The surface this binder covers is mostly a stretch of helix, together with the short loop and the end of the strand that lead into it. It belongs to peptide methionine sulfoxide reductase MsrA, an enzyme that repairs oxidized methionine in proteins. The binder is a 64-residue miniprotein that meets it with several strands and a helix of its own.

Target sequence: MKKIIPLILAALMLPSALYAKEKKAVFAAGCFWCMEEIYEKLPGVSNVVSGYTGGDEKNPTYEQVSAGQTGHAEAVEITYDDEKIDLKTLLKYFWDSHDATNARGVAPDFGRHYRSELYYANAADQWTMEQSKIAHAKELGKKVATQIVPLKKFWKAEEYHQDYAKKNPNDPYIRNVSVPRANKALGK

Starting binder: EDEKVVVEVDGRKFLLVFSEDGDLEVFEIDPENPELLTEVEDEDEKRRLVSIVFRLEEEELAEQ

A model of the two together, with the target as the first chain:
Amino acid sequence: MKKIIPLILAALMLPSALYAKEKKAVFAAGCFWCMEEIYEKLPGVSNVVSGYTGGDEKNPTYEQVSAGQTGHAEAVEITYDDEKIDLKTLLKYFWDSHDATNARGVAPDFGRHYRSELYYANAADQWTMEQSKIAHAKELGKKVATQIVPLKKFWKAEEYHQDYAKKNPNDPYIRNVSVPRANKALGK
Amino acid sequence: EDEKVVVEVDGRKFLLVFSEDGDLEVFEIDPENPELLTEVEDEDEKRRLVSIVFRLEEEELAEQ
């Protein structure tokens, strides 16, 4: 008799509520102050950390990254409850947050460290990201420049970058760039 | 609606099943008994297979 094992019988593998409820996603789409402002306002997102990833350099600093001296991009690490908000929804806000057809950055910020890029930690998220990119390209009728790559290490940016838009509402960049990007992504 | 894709890599056939809930299951299809499915549990192998699925789709579009 042939053995068919397509499914593990309904045995709870591990009762780890953290794995079932709390997930992380890492996205790059230009200035991480802008990206942090968008995602920290979403219900189901419990934390957003601004940082660097996508390069091979260890312990990157803002000075090194912003000067284009590394392979890193500015990115955010989003902690979310997948029972309240899912990756597909986070990706909707990602696509609404910038012009993903520009391979050189996100206006008004250009350079390799401002690129549009998605980082996956597992195959299921990779699939969701790939399908989301295809759907966005079809909707636009244009090629989407966003790269979808494995997440290696996320490096937290310097503390003064964290919550920067919230701490500095009168900063000219926040008022004229960050807030308009966030309002567009959030449908305001 | 679940999405199902079959790919062949190095003479081995794989079934990828992607659920509406965002879950992915990957199986190898036995070459002599296609009704026999063995789950692929290695995350690196699953990621490689997903990359192949979407690279092949991209290449086919570029050839049109």

Every structure here is a model, and every verdict on binding is a prediction drawn from scoring the modeled interface, with nothing measured.

In the starting design, target W127 is touched by binder E3, V5, L16, F18 and L24 from the strands, and by V50, V53 and F54 from the helix. Toward one end of the site, binder E43 and R47 meet the target between Y120 and A123. Toward the other, binder F54 reaches target E130, Q131 and I134. Binder E3 also hydrogen-bonds to target Q131, and binder S51 to target Q126. Each candidate is made from the current lead, meaning the best design so far, and is compared with it.

The first candidate, L24→N, ranks far worse than the starting design. Binder L24, on the third strand, lies against target A123, A124 and W127, a largely nonpolar patch. Asparagine is similar in size, but its amide needs hydrogen-bond partners, which this patch probably cannot supply. The model finds no reliable placement for the altered binder, so there are no new contacts to inspect.

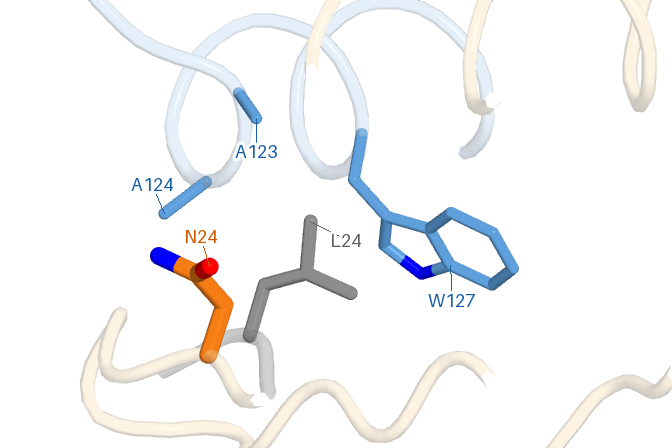
L24→N beside target A123, A124 and W127, with the old side chain in gray, the new one in orange and the target's residues in blue. In every panel, a dashed line is a polar contact in that particular model; the discussion ignores those that don't recur across predictions.

F18→L is disfavored by the calculation. From the binder's second strand, the phenylalanine ring rests on target W127 and T128. Leucine keeps W127 but trades T128 for A124, the binder shifts on the target, and binder E3 and V53 both lose touch with W127. The ring may therefore help set the position of the whole binder.

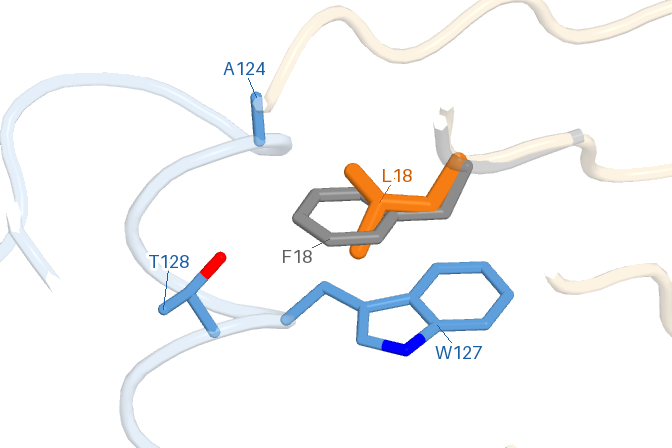
F18→L with target A124, W127 and T128, the old binder superimposed on the new pose.

With F54→M, the binder is predicted to bind much more weakly. F54 projects from the binder helix across target W127, E130, Q131 and I134, whereas the methionine version has no dependable pose. Methionine is also hydrophobic, so the likely loss is one of shape: a thin, flexible chain is a poor substitute for a broad, rigid ring.

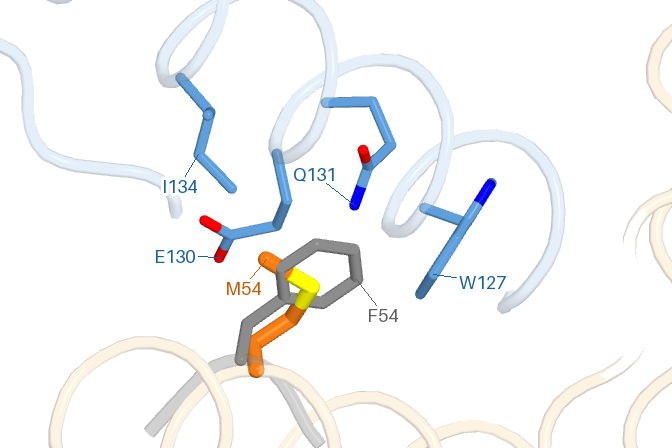
F54→M with target W127, E130, Q131 and I134.

The change L16→F is inferior by the score. Either side chain at this second-strand position touches target W127, and the differences appear elsewhere. Binder E3 comes away from W127, binder F18 leaves target T128, and binder R47 loses its hydrogen bond to the backbone of target A121. The bulkier ring seems to be accommodated at the expense of other contacts.

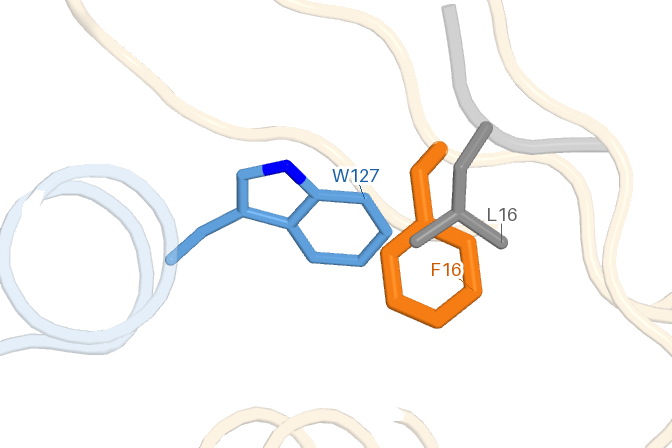
L16→F next to target W127.

V53→A ranks worse than the current lead. Valine on the binder helix reaches target W127, while alanine, shorter by two methyl groups, makes no lasting contact with the target. The simplest reading is that trimming it leaves part of the tryptophan less well covered.

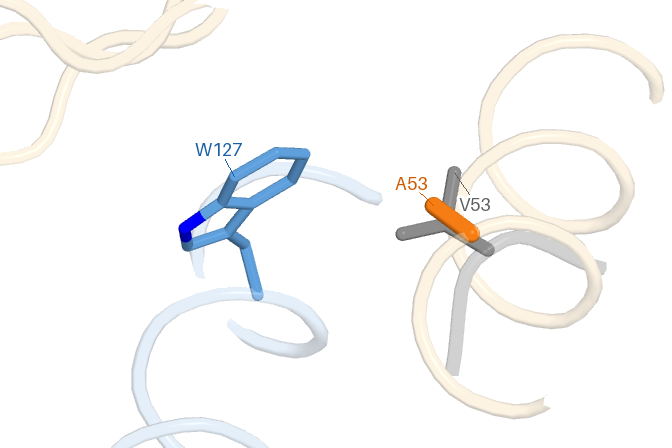
V53→A next to target W127.

The calculation strongly disfavors L16→Q. Where binder L16 sits against target W127, glutamine only grazes the ring, and the binder moves to a different pose. A polar amide is probably costly in these hydrophobic surroundings. Taken with the phenylalanine result, this suggests that both the size and the nonpolar character of leucine suit the position.

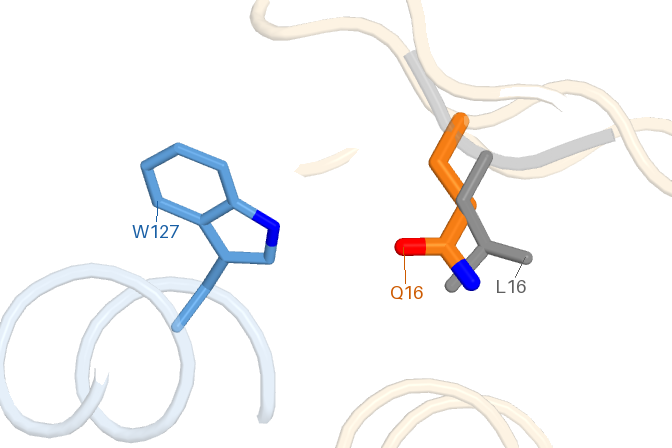
L16→Q next to target W127.

The paired change F18→I/V53→D is predicted to bind far more weakly. Both original binder residues touch target W127, with F18 also on T128, and the candidate cannot be placed with confidence. Removing an aromatic ring and putting a charge beside the tryptophan are both plausible causes. Because the changes come together, the loss cannot be assigned to either.

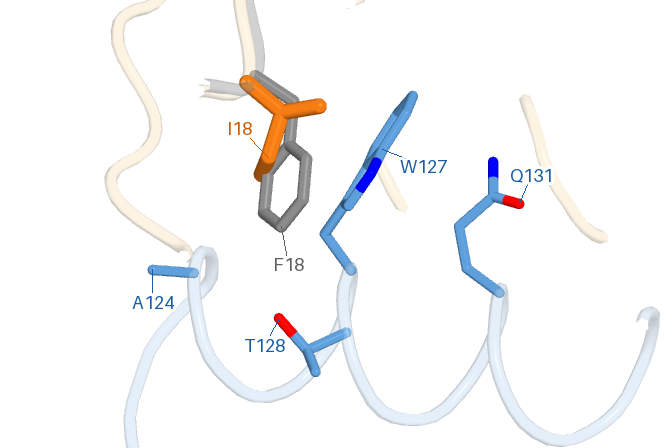
F18→I with target A124, W127, T128 and Q131.

F27→H leaves the ranking essentially unchanged. This position is on the binder's third strand, like L24, but neither phenylalanine nor histidine holds a contact with the target, which may explain the indifference. The change is not kept.

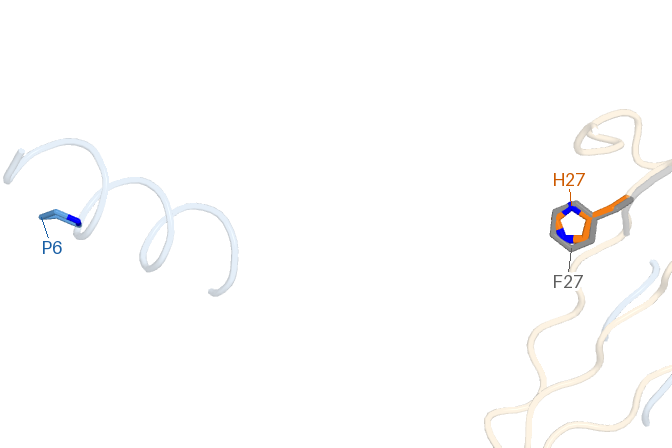
F27→H with target P6.

L24→F is predicted to bind more weakly. Phenylalanine meets the same target residues as leucine, namely A123, A124 and W127, but binder F18 loses its contact with target T128. As at binder position 16, extra bulk appears to disturb a neighbor without reaching anything new. The starting design remains the current lead.

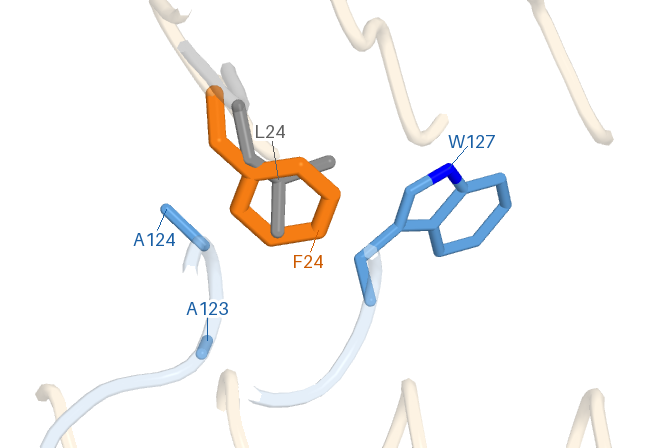
L24→F with target A123, A124 and W127.

F18→Y is favored by the calculation. Tyrosine preserves the ring's contacts with target W127 and T128, extends to Q131, and forms a hydrogen bond to T128. The only chemical addition is a hydroxyl, so the gain plausibly comes from giving that group a polar partner while leaving the aromatic packing intact. By contrast, the amides tried at binder positions 16 and 24 replace a nonpolar side chain altogether. This candidate becomes the current lead.

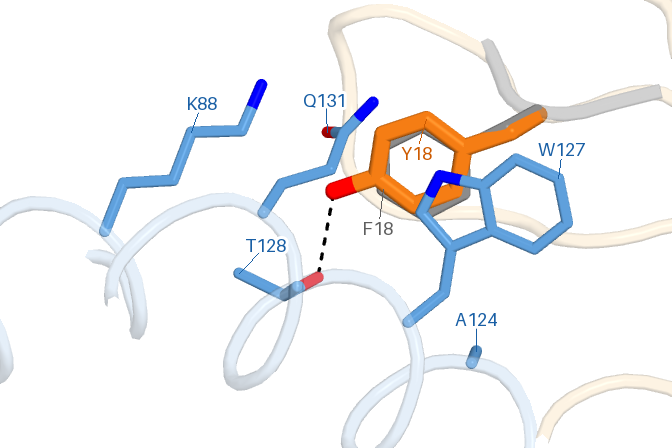
F18→Y with target K88, A124, W127, T128 and Q131.

Made on that background, R47→V ranks better. Arginine on the binder helix lies along target Y120, N122 and A123 and hydrogen-bonds to the backbone of A121, while its own backbone bonds to Q126. Valine retains just the contacts with Y120 and A123, so the contacts alone do not explain the improvement. One possibility is that a compact hydrophobic group covers this spot without the cost of immobilizing a long, charged chain and stripping water from it. The current lead now carries Y18 and V47.

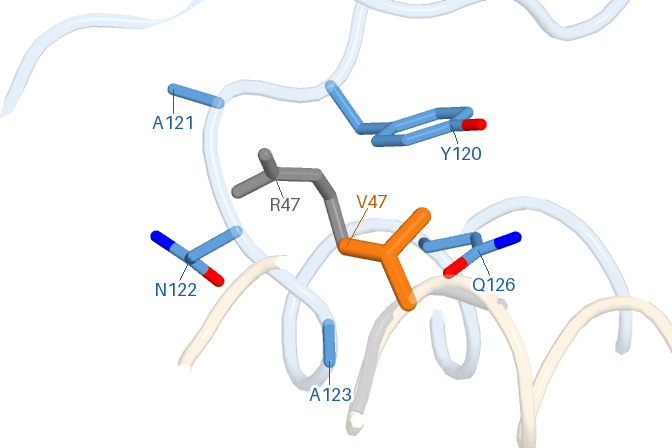
R47→V with target Y120, A121, N122, A123 and Q126.

V50→I is far inferior by the score. Binder V50 sits on the helix against target Q126 and W127, and isoleucine keeps both while adding A123. However, binder Y18 no longer packs against target T128, and a hydrogen bond that the current lead makes from the backbone of binder E20 to target K88 disappears. A single extra carbon may be enough to wedge a close-fitting interface apart somewhere else.

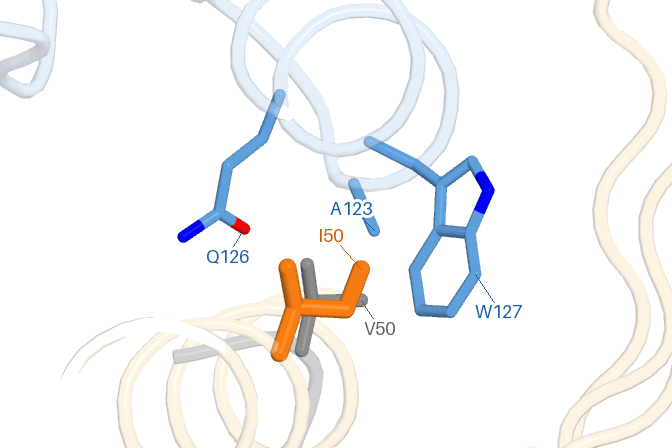
V50→I with target A123, Q126 and W127.

At the same position, V50→M ranks far worse. Valine's fit against target Q126 and W127 gives way to a complex too uncertain to interpret. Methionine is unbranched and more flexible than isoleucine, but both are larger than valine, which points to limited room as their shared problem.

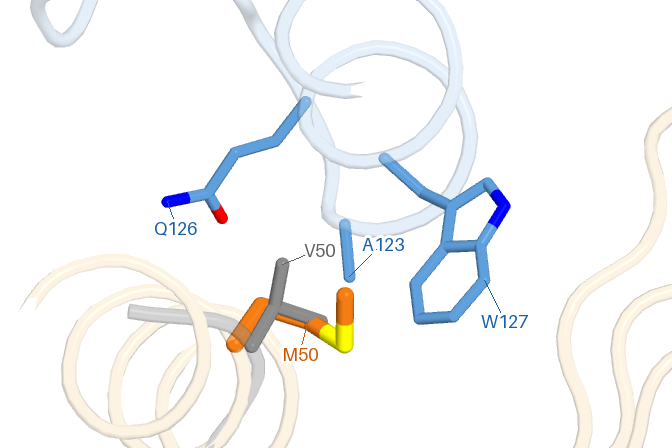
V50→M with target A123, Q126 and W127.

K46→R/F54→L is heavily disfavored. In the current lead, binder K46 only brushes target A123, while F54, farther along the same helix, spans W127, E130, Q131 and I134. No trustworthy pose emerges once both are changed. Loss of the ring would agree with the earlier methionine result at position 54, although a contribution from the arginine cannot be excluded.

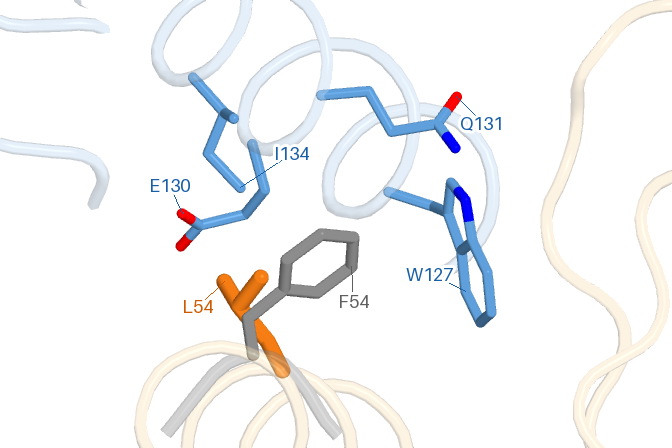
F54→L with target W127, E130, Q131 and I134, the candidate superimposed on the earlier design's pose.

The candidate K46→I is predicted to bind more weakly. Isoleucine turns the lysine's glancing approach to target A123 into a firm contact, so the contacts give no reason for the decline. Losing a charge or adding a beta-branched residue might affect the binder helix, but that is conjecture. Binder K46 stays.

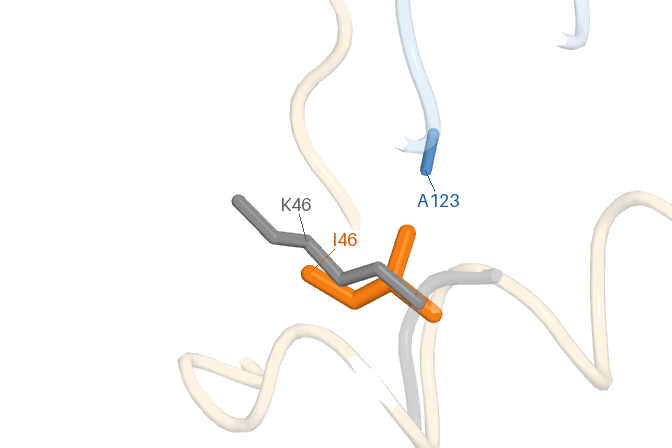
K46→I next to target A123.

G22→Y/F54→D ranks much worse than the current lead. Binder G22, on the third strand, lies just within reach of target K88, A124 and T128, where a tyrosine might not fit. Aspartate at binder position 54 removes the ring from target W127 and I134 and could bring a negative charge near E130. The model settles on no convincing arrangement, and either change or both could be responsible.

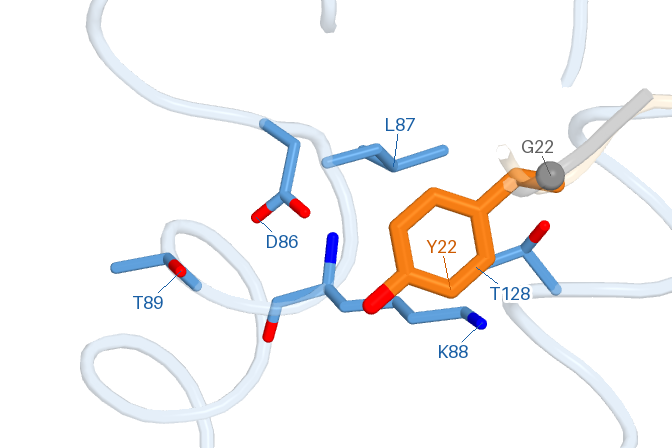
G22→Y with target D86, L87, K88, T89 and T128, the candidate superimposed on the earlier design's pose.

R12→K is about level with the current lead by the score. Neither residue at this position on the binder's second strand engages the target steadily, and the positive charge is conserved, so the interface probably notices little. The current lead keeps its arginine.

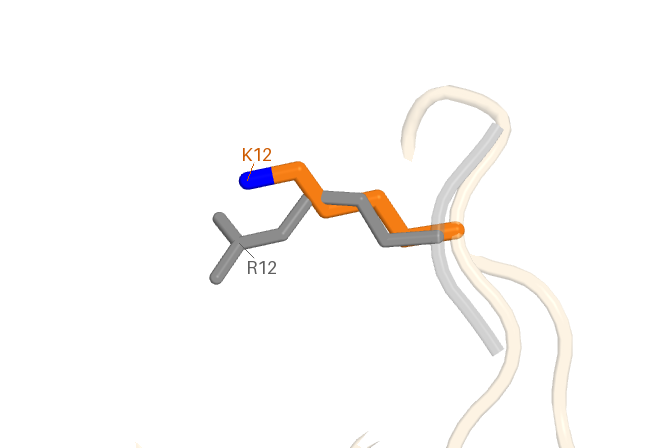
R12→K, with no target residue near enough to be drawn.

I52→V/E57→I is predicted to bind more tightly. Both changes are on the binder helix. Position 52 has no persistent target contact before or after, and position 57 only skims target I134 as either glutamate or isoleucine. The new feature is that binder E58 comes close to target E130, a pairing of like charges that would ordinarily be unfavorable, so the contacts do not account for the gain. A nonpolar residue near I134 may help, or the binder's own packing may alter, but neither change is tested alone. Both are carried forward.

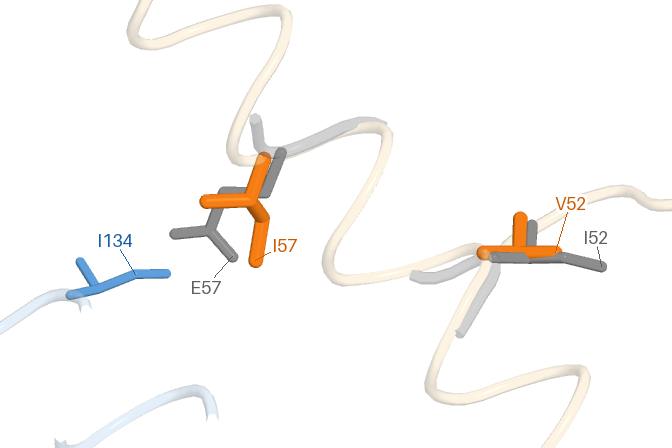
I52→V/E57→I with target I134.

The best design overall is thus F18→Y/R47→V/I52→V/E57→I. It ranks far better than the starting binder, and its interface is modeled with confidence.

Final binder: EDEKVVVEVDGRKFLLVYSEDGDLEVFEIDPENPELLTEVEDEDEKVRLVSVVFRLIEEELAEQ

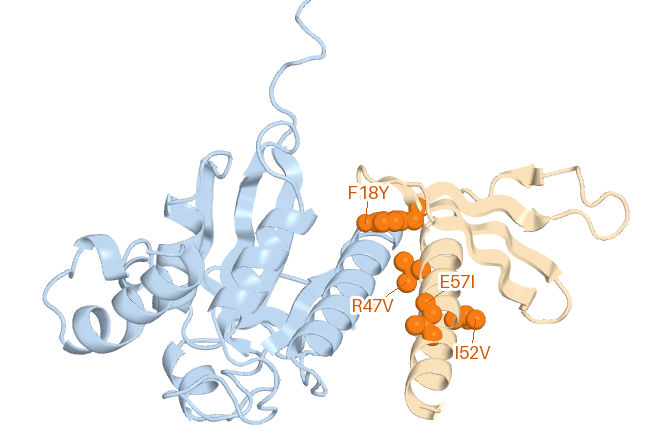
The whole final complex, with the target in pale blue, the binder in pale orange and the side chains that differ from the start as orange spheres.

What the predictions favor against this target is, above all, a close-fitting and mostly hydrophobic enclosure for target W127, built from binder V5, L16, Y18 and L24 on the strands and V50, V53 and F54 on the helix. Among the residues tried, leucine is preferred at binder positions 16 and 24, where phenylalanine ranks worse and a polar amide far worse. Valine is preferred at 50, where larger side chains are strongly disfavored, and at 53, where alanine falls short of the target. Binder position 54 favors phenylalanine lying across target W127, E130, Q131 and I134, and position 18 favors tyrosine, which combines a ring against W127 with a hydrogen bond to T128.

Around that core, the calculation prefers valine to arginine at binder position 47, against target Y120 and A123, and it favors binder V52 and I57 as a pair. The final model also has hydrogen bonds from binder E3 to target Q131, from the binder E20 backbone to target K88, from binder E43 to the target A123 backbone, and from binder S51 and the V47 backbone to target Q126, though no candidate isolates their worth. The predictions argue against replacing the core's nonpolar side chains with amides or charges, giving up its aromatic rings, or adding bulk where the fit is already close. They favor a polar group that finds a partner on the target while leaving the packing around W127 in place.